# A Helical Minibinder Against an E2 Binding Domain

The surface covered by the binder was a stretch of beta strands, bordered by loops and a helix, on an E2 binding domain-containing protein from the hagfish Eptatretus burgeri. The binder was a two-helix chain of 65 residues. Structures and outcomes alike were computed by a predictive model, not measured in an assay.

Target sequence: MVFNDADGLYTYTYEAEQKEDCAACSQIPQDLTFPSSAKLQHVLNHLMESSALQMKCPAITATIHGRNKTLYMQTVASIEERTRPNLTKTLTELGLSDGQELAVADVTSPQTLLFRLCLKSGA

Starting binder: VRIYIIIRYLYRFIYYLKIYYKYLIRIIEILIKKNNKRLTKILKYFNKILKKYIKYLEKILEKIV

Computed backbone of the complex, before any changes:
Amino acid sequence: MVFNDADGLYTYTYEAEQKEDCAACSQIPQDLTFPSSAKLQHVLNHLMESSALQMKCPAITATIHGRNKTLYMQTVASIEERTRPNLTKTLTELGLSDGQELAVADVTSPQTLLFRLCLKSGA
Amino acid sequence: VRIYIIIRYLYRFIYYLKIYYKYLIRIIEILIKKNNKRLTKILKYFNKILKKYIKYLEKILEKIV
């Protein structure tokens, strides 16, 4: 039962804890909503500036087509330089589609690591 | 699939090691001003080892990101 499932596998994390029926359970990725024309910089800014998140030095990664891609990471200079150009690209230019899961690490937090990207069509 | 857990662990660990590295430099500077040559030598040696370890971990992180 792990088939079709970059998204579905993250919902199976429910079985690693107490309940499969845990809709109120915080193991589900938290939704992040942006227009498809938004830049990665806007996502980064939201992660740092949202009163609910207030992340420090967020590192944003995604698994795209089975490969782990680091979209932006700071604090290690060579990685920051390599990923810095992504900040000015749109989410769709980076290959991120609606429903894309993002794994975000920050330097201070045992907080929610997983987000699900909800892209609004700009029409 | 769980690679981002490893990435998170290394990312935070390297960050805190760099804070420790900077803190040790400040202590070394104080010891130099107080002319404490023995402790200065010892801490400079530990700080060199710490710097090499941080660079090693950064190389590992560079490989997996």

Binder helix 1 lay across the strands and the loops around target Gln74 and Val107, while helix 2 met target Met73, Val76, Ser78 and Ile79. Each candidate was made from the best design so far, called the parent, and compared with it.

## Helix 1 and the target loops

The first candidate was R8I/Y11I. Binder Arg8 rested on target Ala105, while Tyr11 hydrogen-bonded to the target backbone at Cys57 and Gln74 and lay among Ala59, Met73 and Val107. With R8I/Y11I in place, predicted binding fell sharply. No reliable pose emerged, perhaps because isoleucine lacks both the reach and the polar tip of the residues it replaced.

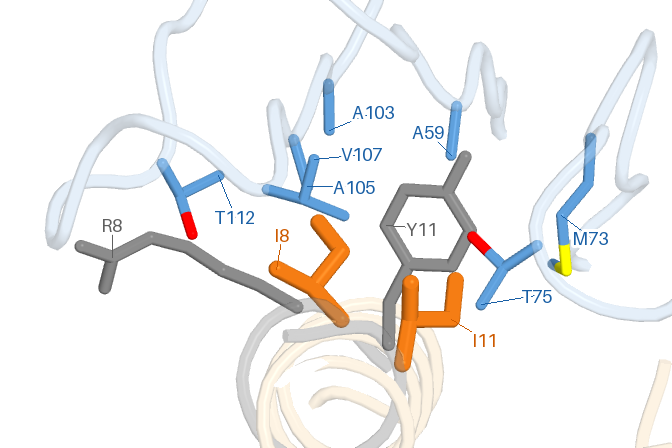
R8I/Y11I near target Ala59, Met73, Ala105 and Val107, with old side chains gray, new ones orange and target residues blue. Each close-up shows one of several predicted models, with close polar atoms joined by dashes; some don't hold up in repeat predictions, and the text doesn't count them.

In R2Q/Y11F/Y15R/E62K, binder Tyr11 changed along with Tyr15, which touched target Val107, and Glu62, which hydrogen-bonded to target Ser78 and touched Ile79. Binder Arg2 had no steady contact. Under this variant, interaction was predicted to be strongly disfavoured. The binder could not be placed with confidence. Removing the hydroxyl at position 11 and reversing the charge at 62 were both plausible causes.

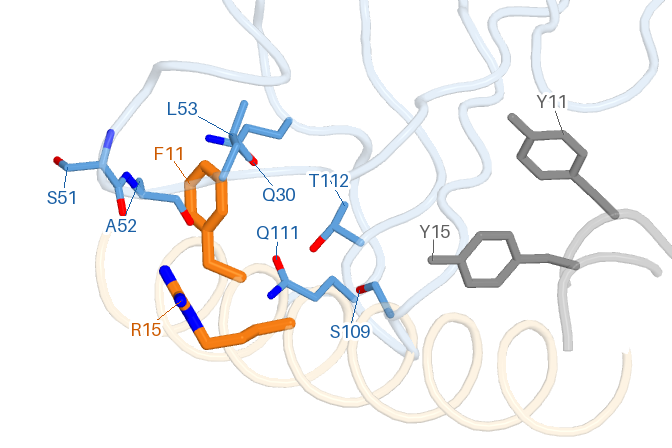
Y11F/Y15R laid onto the parent's pose, with target residues including Ser109, Gln111 and Thr112.

V1N/K18Q altered the binder's free first residue and Lys18, which hydrogen-bonded to the backbone of target Thr75. Against the parent, it likely won on predicted binding, and it became the new parent. Gln18 kept the bond using a neutral amide, while binder Val65 lost touch with target Met73. These contacts did not explain the gain.

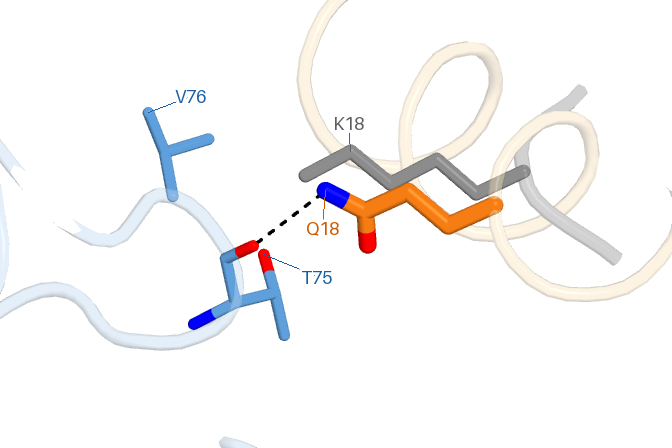
K18Q beside target Thr75 and Val76.

Y11F/Y16H/I64G/V65R changed binder Tyr11 and also Tyr16, which bonded to the backbone of target Val107. At the binder's tail, Ile64 grazed target Asn68, and Val65 lay against target Thr70 and Ile79. The mutations left a much weaker predicted binder with no dependable pose. The missing Tyr11 hydroxyl was again a suspect, as were a helix-loosening glycine and a charge in place of valine.

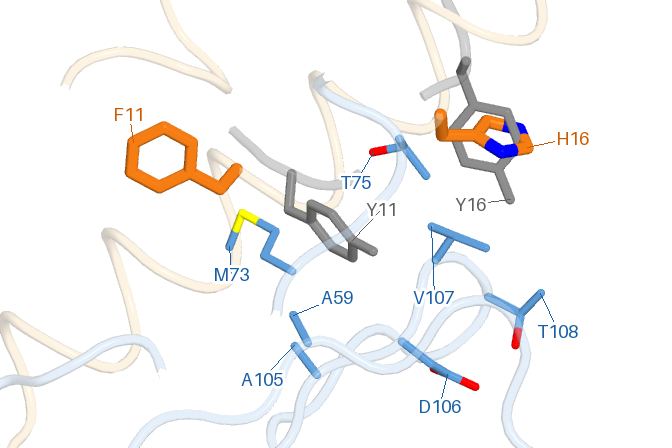
Y11F/Y16H laid onto the parent's pose, near target Met73, Thr75 and Val107.

R8Q/L24I/I30K/F46K combined three positions outside the interface with binder Arg8, which in this parent hydrogen-bonded to target Thr112 and the Pro110 backbone. By the model's reckoning, the variant bound about as well as the parent, which was retained. Gln8 bonded to target Thr61, Thr112 and the Ala103 backbone, suggesting that a neutral polar residue could compensate by finding other partners.

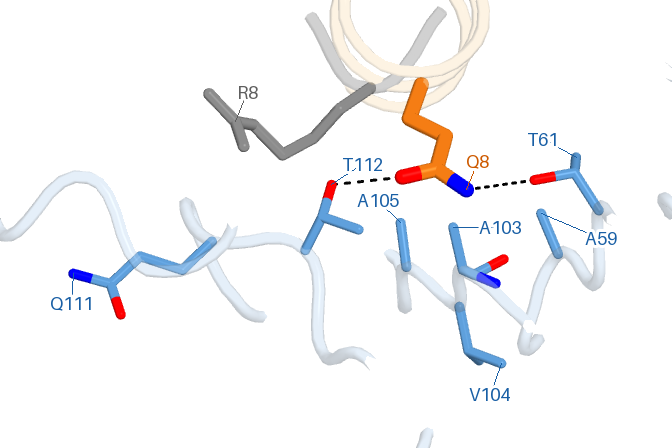
R8Q among target Thr61, Ala103, Ala105 and Thr112.

## The Ile79 patch and the Val107 loop

L61M/E62R replaced binder Leu61, nestled against target Met73 and Ile79, and Glu62, the partner of target Ser78. With both in place, modelled binding dropped steeply. Met61 kept the leucine's contacts, but Arg62 made no bond to target Ser78. The binder also lost the Arg12 bond to target Ser109 and the Val65 contact with target Thr70. Losing glutamate as an acceptor for the serine hydroxyl may have mattered, though neither mutation was tested alone.

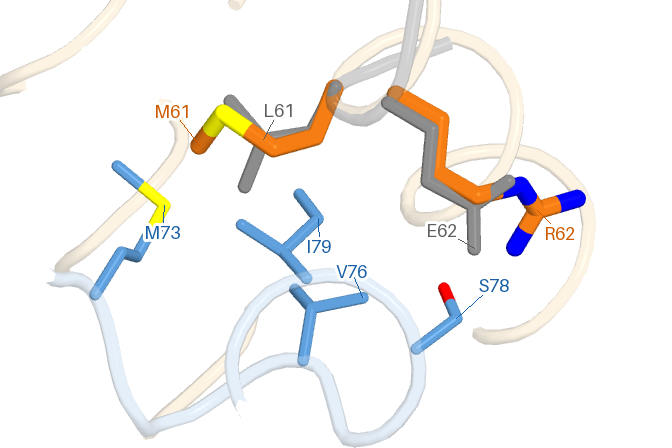
L61M/E62R facing target Met73, Ser78 and Ile79.

R8W/Y15V exchanged binder Arg8, which lay along target Pro110 to Thr112, and Tyr15, which bonded to target Lys56 and touched Val107. Interaction was expected to be heavily disfavoured, and the pose was uncertain. Tryptophan may have crowded a site that accepted flexible polar chains, while valine could not supply the tyrosine's hydrogen bond.

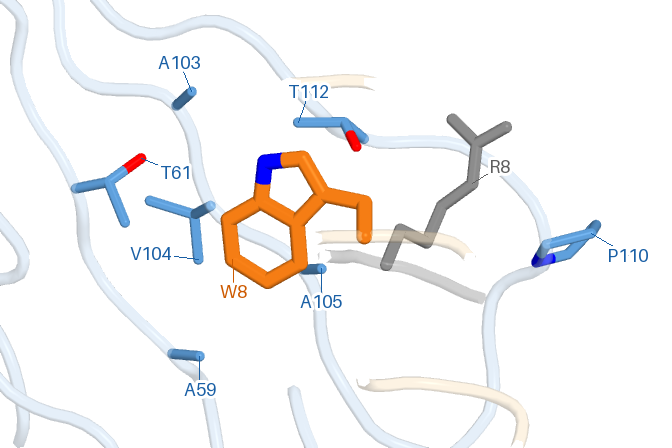
R8W near target Thr61, Ala105, Pro110 and Thr112.

Y16F/L61N altered binder Tyr16, bonded to the target Val107 backbone, and Leu61, seated on target Met73 and Ile79. Against the parent, it likely lost by a wide margin in predicted binding. No clear placement was found. A small polar asparagine probably suited those hydrophobic target side chains poorly, although its effect could not be separated from that of Y16F.

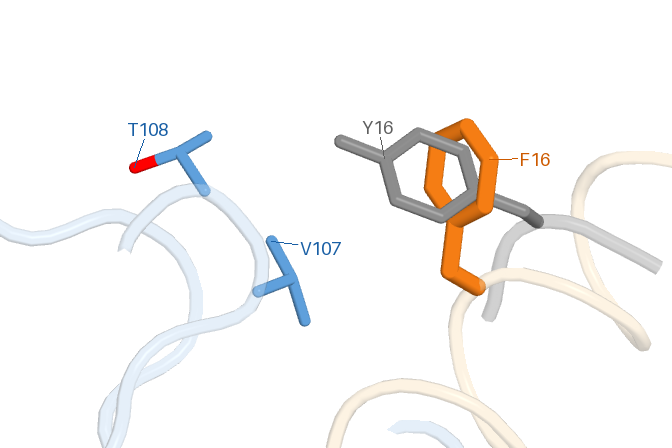
Y16F laid onto the parent's pose, beside target Val107 and Thr108.

Y11L/V65S replaced binder Tyr11, which bridged the target backbone at Cys57 and Gln74, and Val65, which touched target Thr70 and Ile79. It left the binder far weaker in the prediction, without a settled pose. Leucine is hydrophobic but cannot form that bridge, and serine offers little nonpolar surface, so either could have contributed.

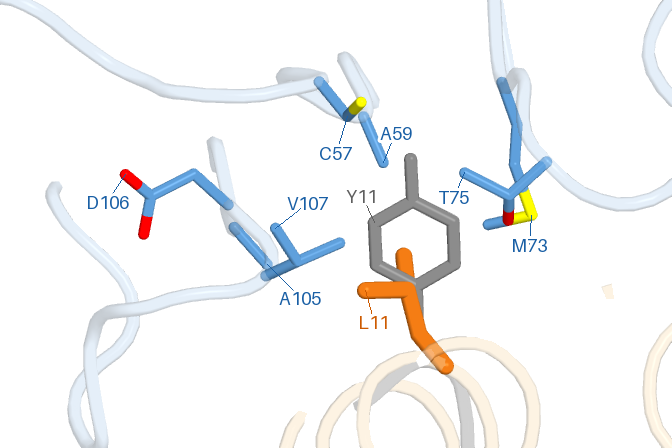
Y11L laid onto the parent's pose, among target Cys57, Ala59, Met73 and Val107.

R12T/V65F changed binder Val65 together with Arg12, which ran along target Val107, Ser109 and Pro110 and bonded to the Ser109 backbone. The model rated this a much weaker binder than the parent and could not position it reliably. Threonine may have been too short to reach the loop, or phenylalanine too bulky for the valine's site.

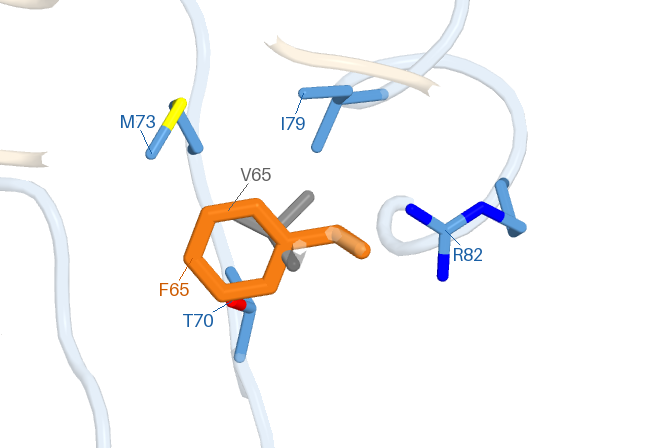
V65F near target Thr70, Met73, Ile79 and Arg82.

## Asn68 and the flanks of the interface

I3V/I64T shortened two binder isoleucines that each only brushed target Asn68. With these in place, computed binding fell. Val3 still grazed that asparagine and binder Tyr4 gained contact with it, while Thr64 had no steady partner. Such small shifts did not clearly account for the decline.

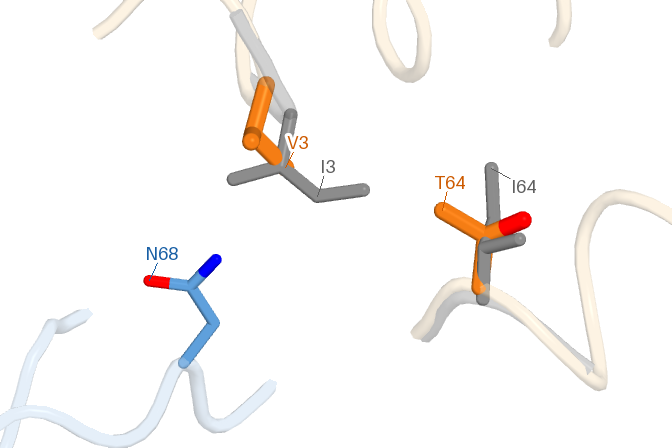
I3V/I64T around target Asn68.

R12Y/E62I replaced binder Arg12 and Glu62, the hydrogen-bond partners of target Ser109 and Ser78 respectively. Under this variant, modelled interaction was strongly disfavoured, and no trustworthy pose resulted. Isoleucine cannot accept a bond from serine, and a rigid tyrosine ring may have followed the loop less readily than arginine.

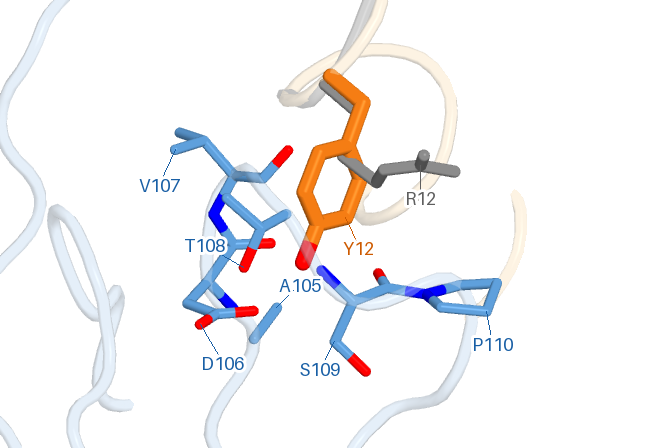
R12Y laid onto the parent's pose, along target Val107, Ser109 and Pro110.

In I3T/I5E/F13N/K55R, binder Ile3 had lightly touched target Asn68, and the other three residues had no steady contact. Against the parent, this candidate likely won on computed binding, and all four mutations were carried forward. Thr3 hydrogen-bonded to target Asn68, Glu5 bonded to target Thr112, Arg55 skimmed target Ser78, and Asn13 remained free. The new polar pairings plausibly helped, though no single mutation could be credited.

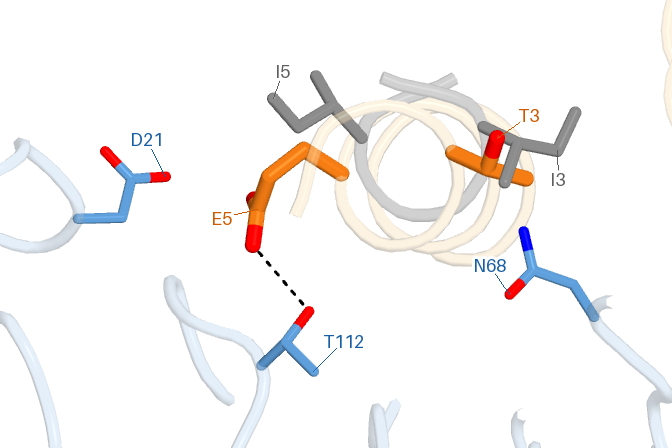
I3T/I5E with target Asp21, Asn68 and Thr112.

## The surfaces around Val76 and Val107

Y16S/L61R revisited binder Tyr16, at the target Val107 backbone, and Leu61, on target Met73 and Ile79. The pair left a far weaker predicted binder whose placement was unresolved. As with asparagine at position 61, the likely difficulty was a polar group, here a charged one, on a hydrophobic patch.

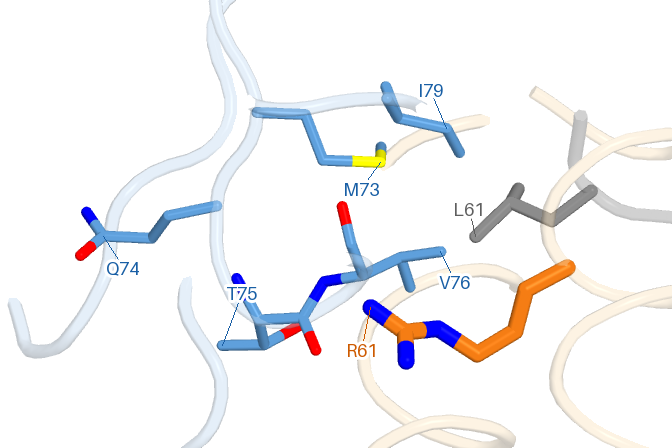
L61R laid onto the parent's pose, near target Met73, Val76 and Ile79.

R12Y/R55M/E58D/E62N changed binder Arg12, now bonded to the target backbone at Val107 and Ser109, and three residues of helix 2. Arg55 grazed target Ser78, Glu58 leaned on target Val76, and Glu62 engaged target Ser78, Ile79 and Arg82. By the model's reckoning, the variant bound far more weakly than the parent. Its pose was uncertain. The shorter side chains at 58 and 62 may have fallen short of their partners, and Tyr12 was again a possible cause.

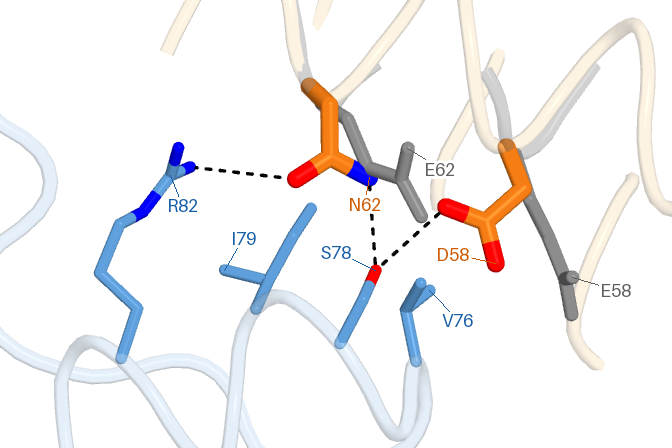
E58D/E62N near target Val76, Ser78, Ile79 and Arg82.

Y16I/I32K replaced binder Tyr16, still bonded to the target Val107 backbone, and Ile32, which had no steady contact. With Y16I/I32K in place, predicted binding rose, and the candidate became the parent. Neither new residue held a steady contact, and binder Arg12 lost its bonds to the target backbone. The contacts did not explain the improvement, but they suggested that the Tyr16 bond was dispensable.

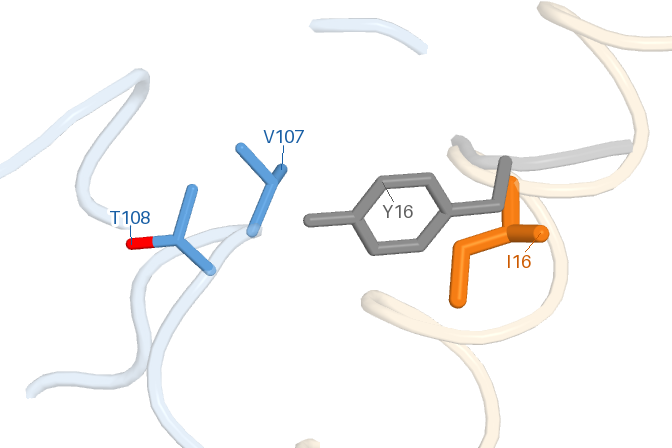
Y16I with target Val107 and Thr108.

## The whole interface

The best design carried V1N/I3T/I5E/F13N/Y16I/K18Q/I32K/K55R. It was predicted to bind far better than the starting binder, and its interface was modelled with confidence.

Final binder: NRTYEIIRYLYRNIYILQIYYKYLIRIIEILKKKNNKRLTKILKYFNKILKKYIRYLEKILEKIV

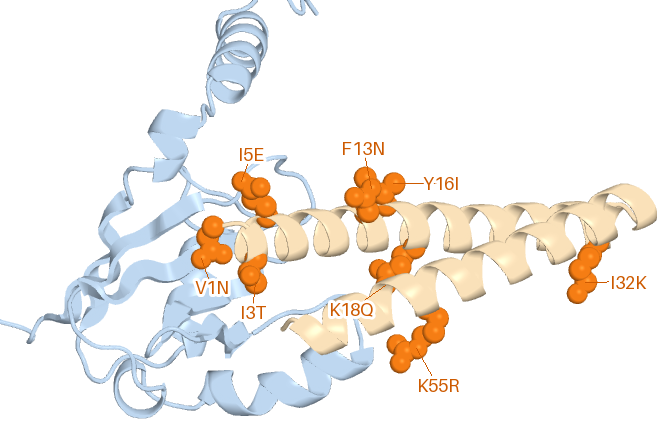
The final complex, with the target pale blue, the binder pale orange and side chains that differ from the start as orange spheres.

On binder helix 1, the predictions favoured keeping Tyr11, with its ring among target Ala59, Met73 and Val107 and its hydroxyl available to the target backbone. Binder Tyr4 and Tyr15 likewise combined packing with hydrogen bonds, to target Thr63 and Lys56. Neutral polar residues suited positions 3 and 18, facing target Asn68 and Thr75, while position 8 accepted arginine or glutamine. Toward the binder's other end, the predictions favoured hydrophobic Leu61 and Val65 over target Met73 and Ile79, with Glu62 reaching target Ser78.

Because mutations always came in groups, the cautions remain inferences. The predictions favoured avoiding any replacement of binder Tyr11 or Glu62, polar residues at 61, and polar or bulky ones at 65. They also favoured retaining Arg12, although its hydrogen bonds did not persist in the final design.